Scientist: The target is a DUF465 domain-containing protein from Terriglobus, possibly just one domain of it: MQKPAKVQDKYYLKSLHEEIALFDRKLAHLAKYEVFASEAERDAAIGKMETKRATLARTAQKLVEDGIEFHPSELPRSLRTQTESTENANIA

The starting design is a 69-residue minibinder: SEEIRRKMRRIKRIIRKLDDKRMFYIDELRNHGGSERIAEEAEREIKRHQAMTDQYFDELSRLFNELQQ

Predicted complex (target, then binder):
């Protein structure tokens, strides 16, 4: 049974897209400016952030699949590449 | 130098607090069936805190470059 859309769902989707974009920046900063005691610690930090970003992306994708509208300008760079591969059916 | 490293540690703590505040508003959007006005205000707060986080990231980059000189 499909849940009815809530008025805040478009704002929630927008907030997820914005947070994913922030993780894109955090990953770029980590790769360029952070110092780690070992390569293993660096890989673990990158992986943790990538996992958090992937969780947000999955949640955002579910909202898109549920028909929640968004503007293409909201898409973070990492999702634009992925979304282009799967087509942007819900672009307003 | 140690002064630059101390400033960077402080900024990282501020970024973590900003992350916590954004998560609070994001959770509010996820869980609440409030009015559109309330949802718009929460999203506006998220964007404000994100802009502050971006400013602190820029400062971290400047301090890192200074530390490498």
């Amino acid at each position: 049974m499909q849940k009815p859309a809530k008025v805040q769902d478009k704002y929630y989707l927008k907030s997820l897209h914005e947070e994913i974009a922030l993780f894109d920046r955090k990953l770029a900063h980590l790769a360029k400016y952070e110092v780690f005691a070992s390569e293993a610690e660096r890989d673990a930090a990158i992986g943790k952030m990538e996992t958090k970003r992937a969780t947000l992306a999955r949640t955002a994708q579910k909202l898109v699949e549920d028909g929640i509208e968004f503007h293409p300008s909201e898409l973070p760079r990492s999702l634009r590449t992925q979304t282009e591969s799967t087509e942007n059916a819900n672009i307003a | 130098s140690e002064e630059i490293r101390r400033k960077m540690r402080r900024i990282k703590r501020i970024i973590r607090k900003l992350d916590d505040k954004r998560m609070f508003y994001i959770d509010e959007l996820r869980n609440h069936g409030g009015s559109e006005r309330i949802a718009e205000e929460a999203e506006r707060e998220i964007k404000r805190h994100q802009a502050m986080t971006d400013q602190y990231f820029d400062e971290l980059s400047r301090l890192f470059n200074e530390l490498q000189q």

How does it sit?

Colleague: All the structures and outcomes here are computed, and none is measured. Two binder helices, joined by a loop, lie along a mostly helical stretch of the target from V7 to E34. Near the loop, binder L29, E36, A39, E40 and E43 surround target Y11. Further along the second helix, binder F57 rests on target L22, K26 and H29, and binder F64 on target Y33. Salt bridges add to this, including binder D54 and D58 with target R25.

Scientist: What does D19Y do in the binder's first helix?

Colleague: That variant is predicted to bind more weakly. The aspartate sits uncomfortably near target E19 but forms a salt bridge with target K26. Tyrosine gives up both and packs on target F23, so the charge pair may be worth more than the aromatic contact.

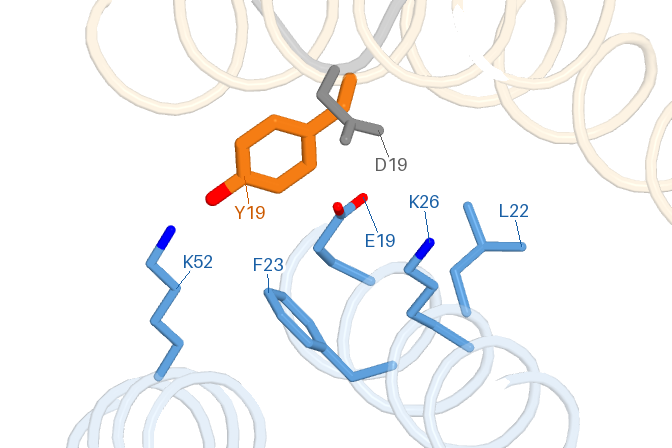
Binder D19Y near target E19, F23 and K26, with the old side chain gray, the new one orange and target residues blue. Each close-up shows one of several predicted models, with close polar atoms joined by dashes; the description keeps to bonds found in a majority of the models.

Scientist: And H32S, in the loop?

Colleague: Predicted binding hardly changes. Histidine hydrogen-bonds to target Q8 through a backbone group, while serine only grazes Q8. That bond seems dispensable, and we keep the starting design.

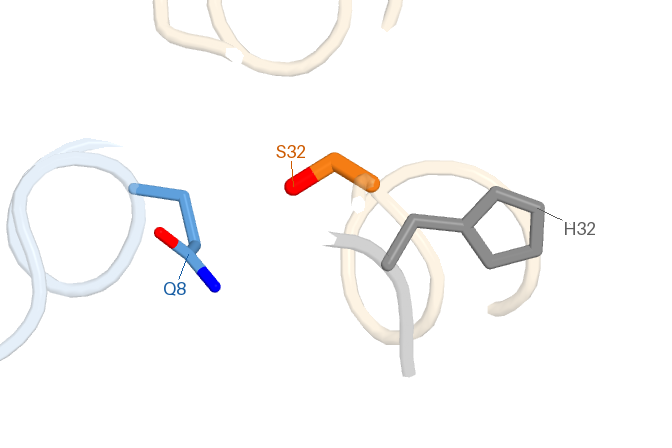
Binder H32S beside target Q8.

Scientist: What about L29M+E40D, one mutation in each helix?

Colleague: The pair is predicted to bind much more weakly. Originally, binder L29 packs on target Y11 and Y12, and binder E40 on Y11. The variant has no reliable pose, so I can't describe new contacts or divide the blame from this result.

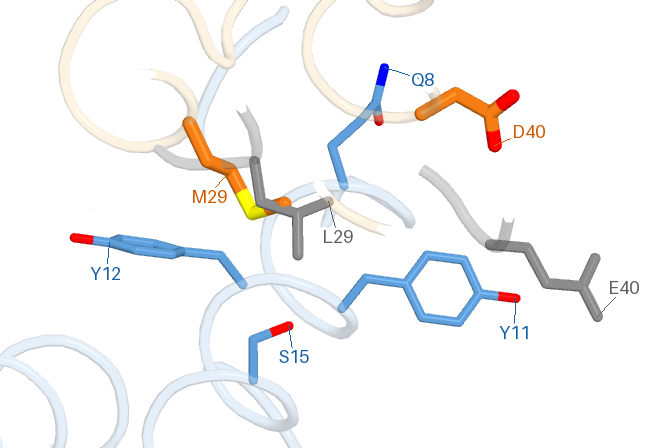
Binder L29M+E40D with target Q8, Y11, Y12 and S15.

Scientist: How does A39Y fare in the second helix?

Colleague: It is expected to bind more weakly. Tyrosine touches the same target residues as alanine, Q8 and Y11. Binder E43 gains a salt bridge to target K14, but binder E36 loses its own to target K10. Perhaps the ring crowds a spot sized for a methyl group.

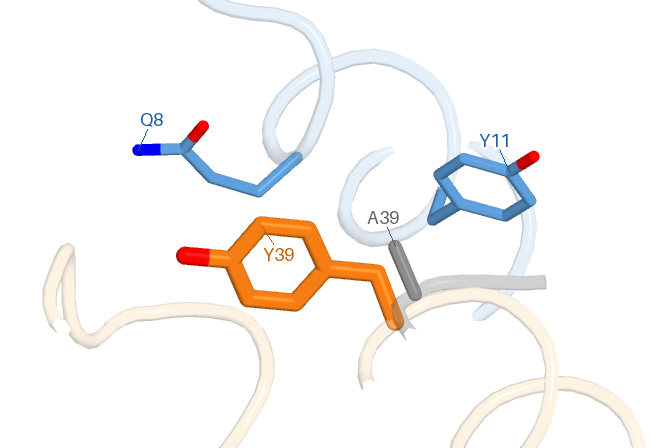
Binder A39Y next to target Q8 and Y11.

Scientist: And E40D by itself?

Colleague: That alone is predicted to bind far more weakly. Aspartate keeps the charge but is one carbon shorter, and it loses steady contact with target Y11. Binder L29 also leaves Y11, and binder E36 loses target V7 and K10. Reach appears to matter, and this mutation could account for the previous result.

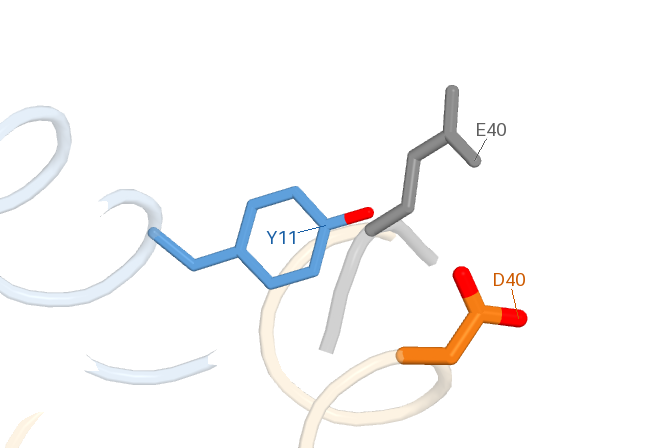
Binder E40D and target Y11.

Scientist: What happens with S35N in the loop?

Colleague: The prediction is weaker binding. Serine only brushes target V7, and asparagine has no lasting contact. Next door, binder E36 loses its packing on V7, its salt bridge to target K10 and its hydrogen bond to target Y11, although binder E43 picks up target K14. Serine often caps the start of a helix, so it may help position E36.

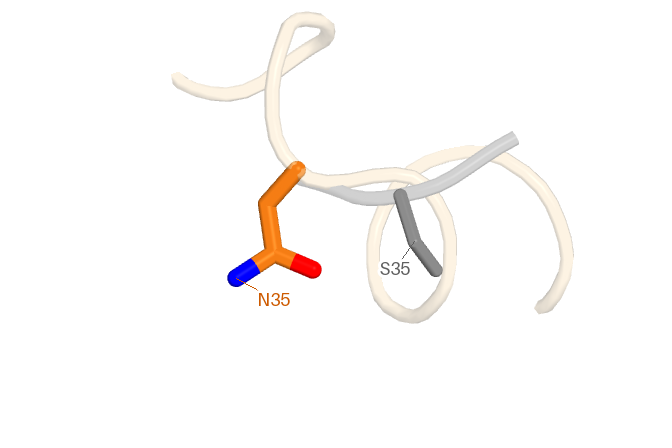
Binder S35N, with no target residue near enough to show.

Scientist: What about I46V, in the second helix?

Colleague: This one is predicted to bind more tightly, and it becomes the working design. Isoleucine merely skims target S15 and E18, whereas valine packs on S15. Removing one carbon may let the helix settle more snugly.

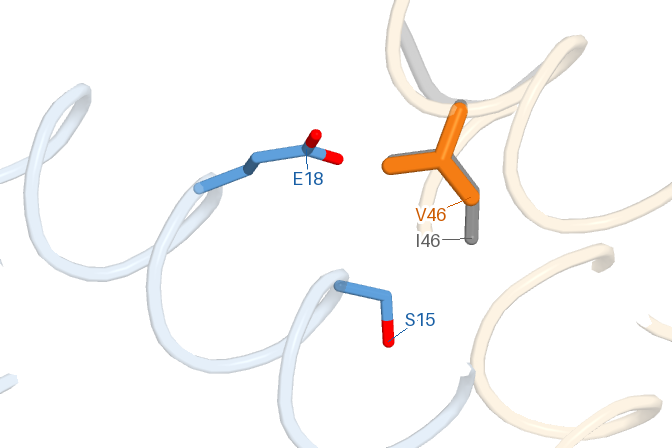
Binder I46V near target S15 and E18.

Scientist: And K47S+F57L on top of that?

Colleague: Together they are predicted to bind more tightly, so both join the working design. At binder position 47, lysine's packing on target E18 becomes a serine hydrogen bond. At 57, phenylalanine lies across target R25, K26 and H29, while leucine keeps only H29. Binder Q50 also gains packing on target L22, and binder S61 a hydrogen bond to H29. Smaller side chains may seat the helix better, but neither mutation can be credited separately.

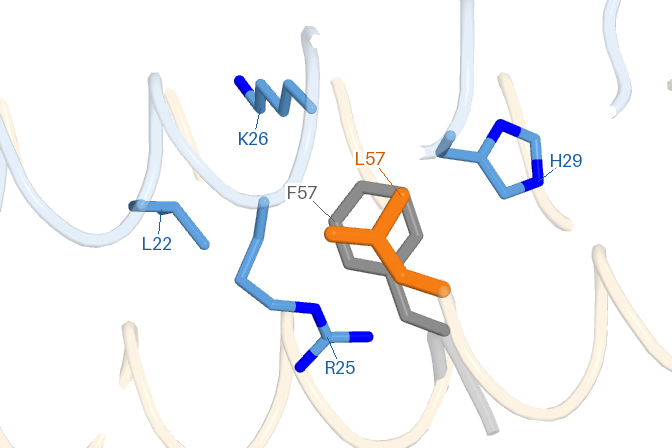
Binder F57L among target L22, R25, K26 and H29.

Scientist: Does E43S make a difference?

Colleague: Predicted binding is about the same, so it isn't kept. Glutamate packs on target Y11 and K14 and pairs with K14's charge, but also sits near the acidic target E18. Serine keeps only the Y11 contact, and binder S61 loses its bond to target H29. Losing an attraction and a repulsion together may roughly cancel.

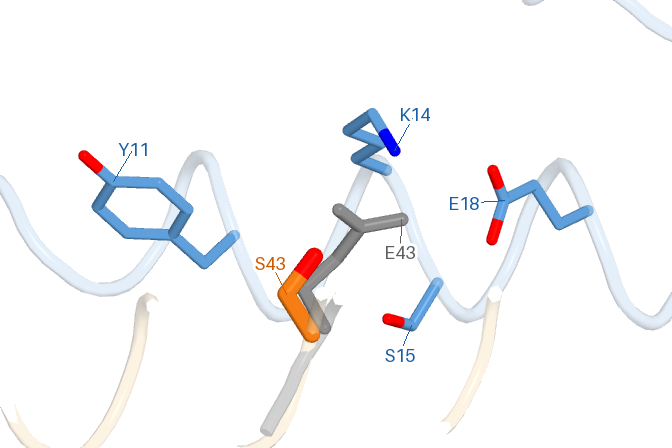
Binder E43S with target Y11, K14, S15 and E18.

Scientist: How about N31K+G34S, at the end of the first helix and in the loop?

Colleague: Binding is predicted to be much weaker. Binder position 31 has no steady target contact either way, but serine at 34 loses glycine's backbone hydrogen bond to target Q8. The binder shifts, bringing its I26 onto target Y12 and parting its D58 from target R25. The turn may need glycine's flexibility, though the lysine could also contribute.

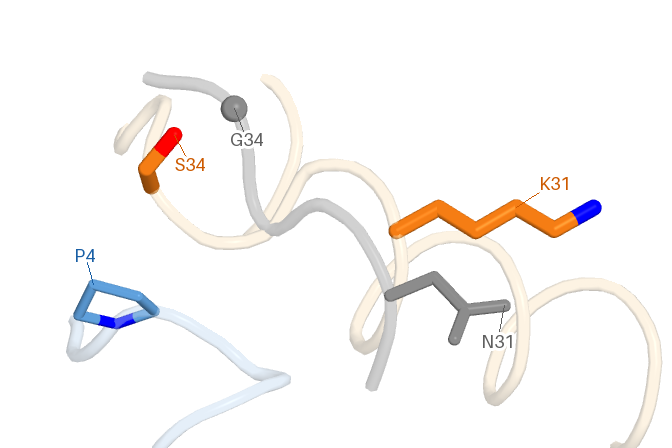
Binder N31K+G34S near target P4, with the old binder overlaid on the new pose.

Scientist: And F64L, near the end of the second helix?

Colleague: It is expected to bind far more weakly. Leucine still touches target Y33, but the pose moves, and at the other end binder E36 loses its packing and hydrogen bond with target Y11. A broad aromatic face against Y33 may steady the whole helix.

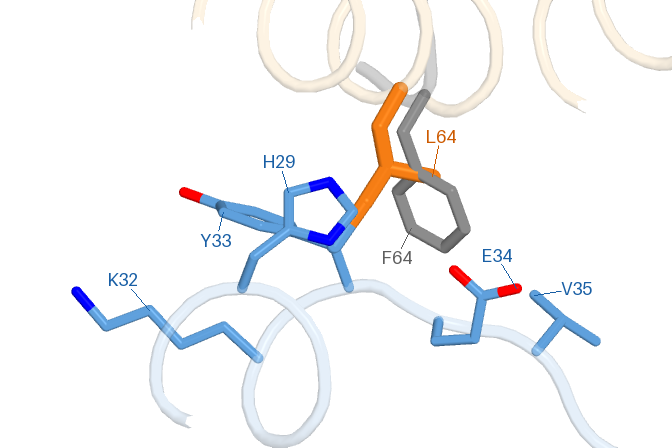
Binder F64L by target H29, K32, Y33 and E34.

Scientist: What does E43Y do?

Colleague: The variant is predicted to bind more weakly. Tyrosine packs on target Y11, K14, S15 and E18 and hydrogen-bonds to E18, and binder I26 gains target Y12. However, the salt bridge to K14 goes, as does binder G34's bond to target Q8. Since serine is tolerated without that salt bridge, bulk seems the likelier problem.

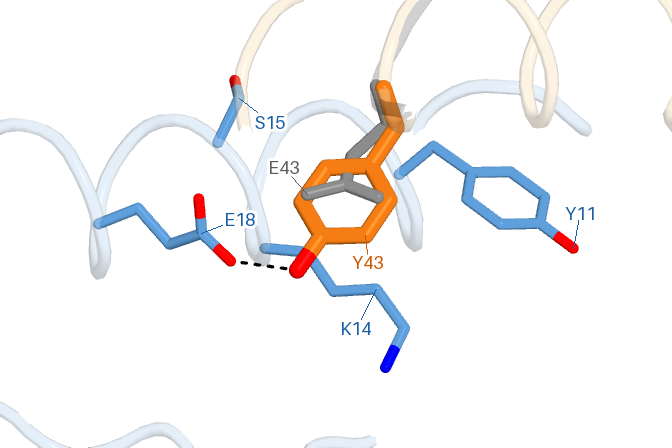
Binder E43Y with target Y11, K14, S15 and E18.

Scientist: And E40L?

Colleague: There is no real change in predicted binding, and glutamate stays. Leucine packs on target Y11 as glutamate does, although binder G34 loses target Q8 and binder L57 loses target H29. Taken with the aspartate result, this suggests the position needs enough carbon surface against Y11 and can do without charge.

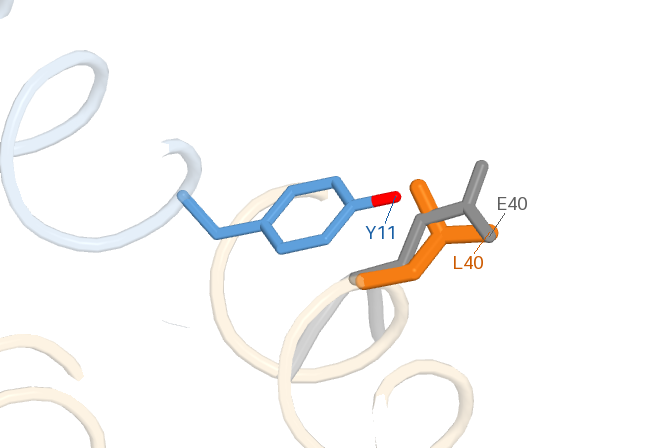
Binder E40L beside target Y11.

Scientist: What about I26H in the first helix?

Colleague: Weaker binding is predicted. Isoleucine packs on target E19, while histidine instead touches target Y12, S15 and L16 and hydrogen-bonds to S15. The added contacts don't explain the decline, though burying a polar ring may carry a cost.

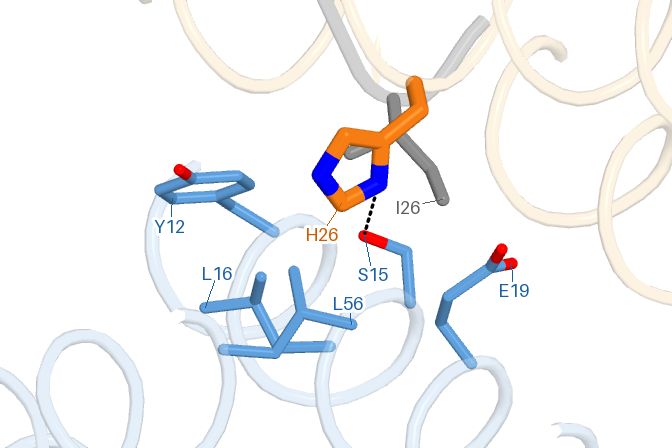
Binder I26H among target Y12, S15, L16 and E19.

Scientist: And K12R+R30N, both in that helix?

Colleague: That combination is predicted to bind much more weakly. Binder K12's salt bridge to target E34 and binder R30's packing on target Y12 both vanish, and neither replacement finds a steady partner. The pose shifts, breaking binder links to target Q8, R25 and H29 too. Either mutation, or both, could be responsible.

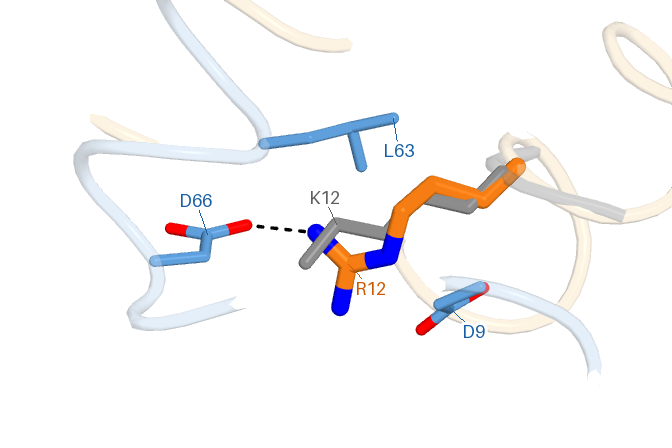
Binder K12R near target D9, L63 and D66, with the old binder overlaid on the new pose.

Scientist: How does L57Q turn out?

Colleague: Far weaker binding is expected. Leucine packs on target H29, and with glutamine there is no trustworthy pose to inspect. Both phenylalanine and leucine support a defined complex, so this position probably needs a hydrophobic side chain.

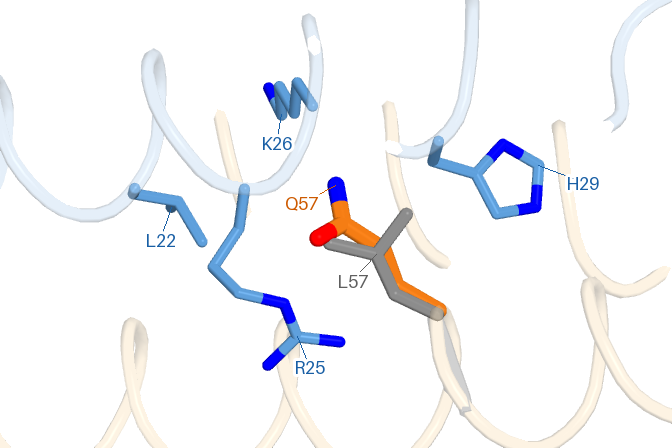
Binder L57Q near target L22, R25, K26 and H29, with the variant overlaid on the earlier design's pose.

Scientist: And Q50K, in the middle of the second helix?

Colleague: It is predicted to bind more tightly and enters the working design. Lysine keeps glutamine's packing on target E18 and L22 but drops the hydrogen bond to E18's backbone. Binder D54 gains a backbone hydrogen bond with target R25, while binder L57 and S61 lose target H29 and binder D19 nears the like-charged target E19. A positive charge near E18 may help, though no salt bridge appears.

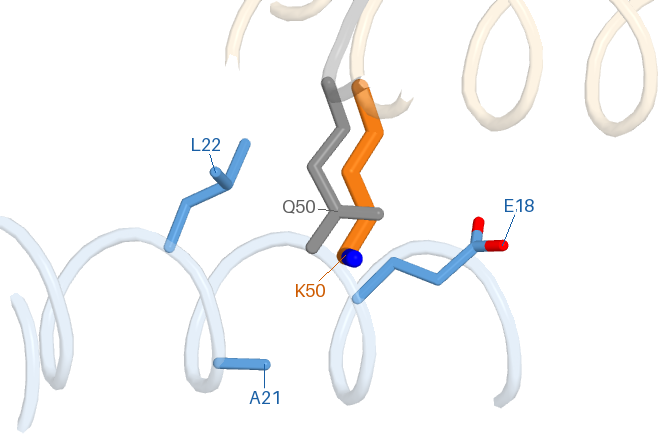
Binder Q50K with target E18, A21 and L22.

Scientist: What does F64L do with that lysine in place?

Colleague: Again it is predicted to bind much more weakly. Leucine retains contact with target Y33, yet the pose shifts, this time costing binder E36 its salt bridge to target K10. The repeat strengthens the case for an aromatic ring here.

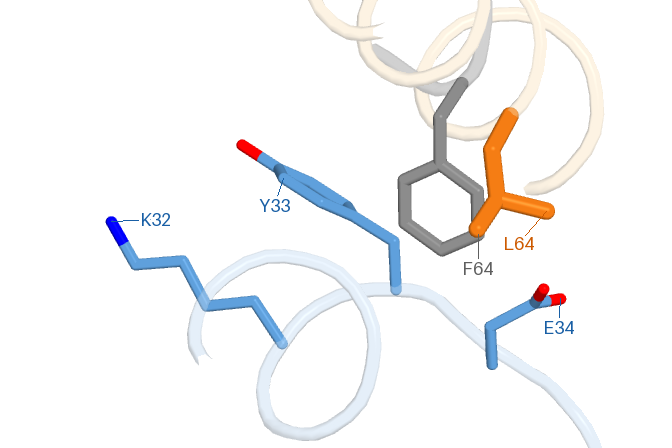
Binder F64L by target K32, Y33 and E34.

Scientist: And S61D, a helical turn earlier?

Colleague: Predicted binding stays roughly level, so serine remains. Aspartate trades packing on target Y33 for a salt bridge to target R25 and a hydrogen bond to target H29. Binder D54 and D58 already pair with R25, so another acid may add little.

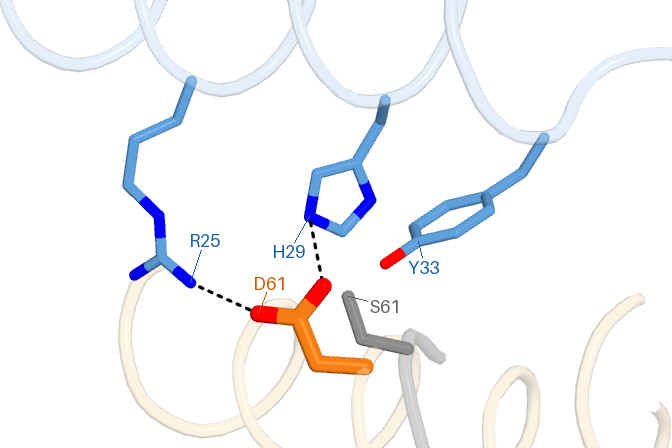
Binder S61D among target R25, H29 and Y33.

Scientist: Which design is best overall?

Colleague: The one carrying I46V+K47S+Q50K+F57L, which has a confidently modelled interface and is predicted to bind far more tightly than the start: SEEIRRKMRRIKRIIRKLDDKRMFYIDELRNHGGSERIAEEAEREVSRHKAMTDQYLDELSRLFNELQQ

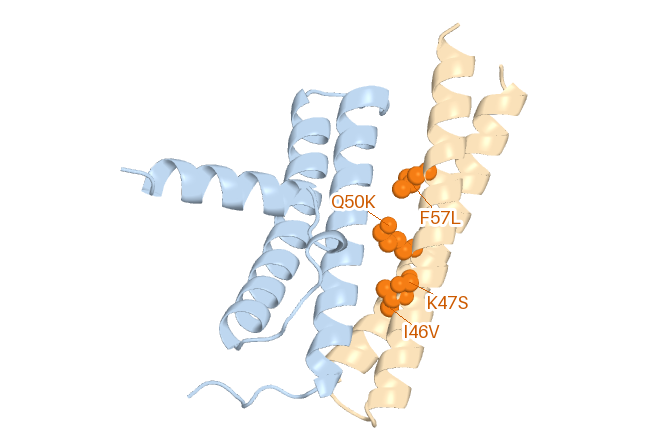
The final complex, with the target pale blue, the binder pale orange and the side chains that differ from the start as orange spheres.

Scientist: So what does this target want from a binder?

Colleague: The predictions favor a firm hold on the tyrosines at both ends of the site. Target Y33 prefers phenylalanine to leucine at binder position 64. Around target Y11, they favor a small residue at binder 39, glutamate or leucine at 40, and glutamate or serine at 43, with the loop's G34 and S35 left in place.

In between, they favor binder V46 against target S15, binder K50 over target E18 and L22, and a hydrophobic residue at 57, with S47 and L57 supported only as a pair. The first helix does better keeping D19 opposite target K26, I26 against target E19, and K12 and R30 together. Avoid tyrosine at binder 39 or 43, aspartate at 40 and glutamine at 57, and don't assume that extra contacts mean tighter predicted binding.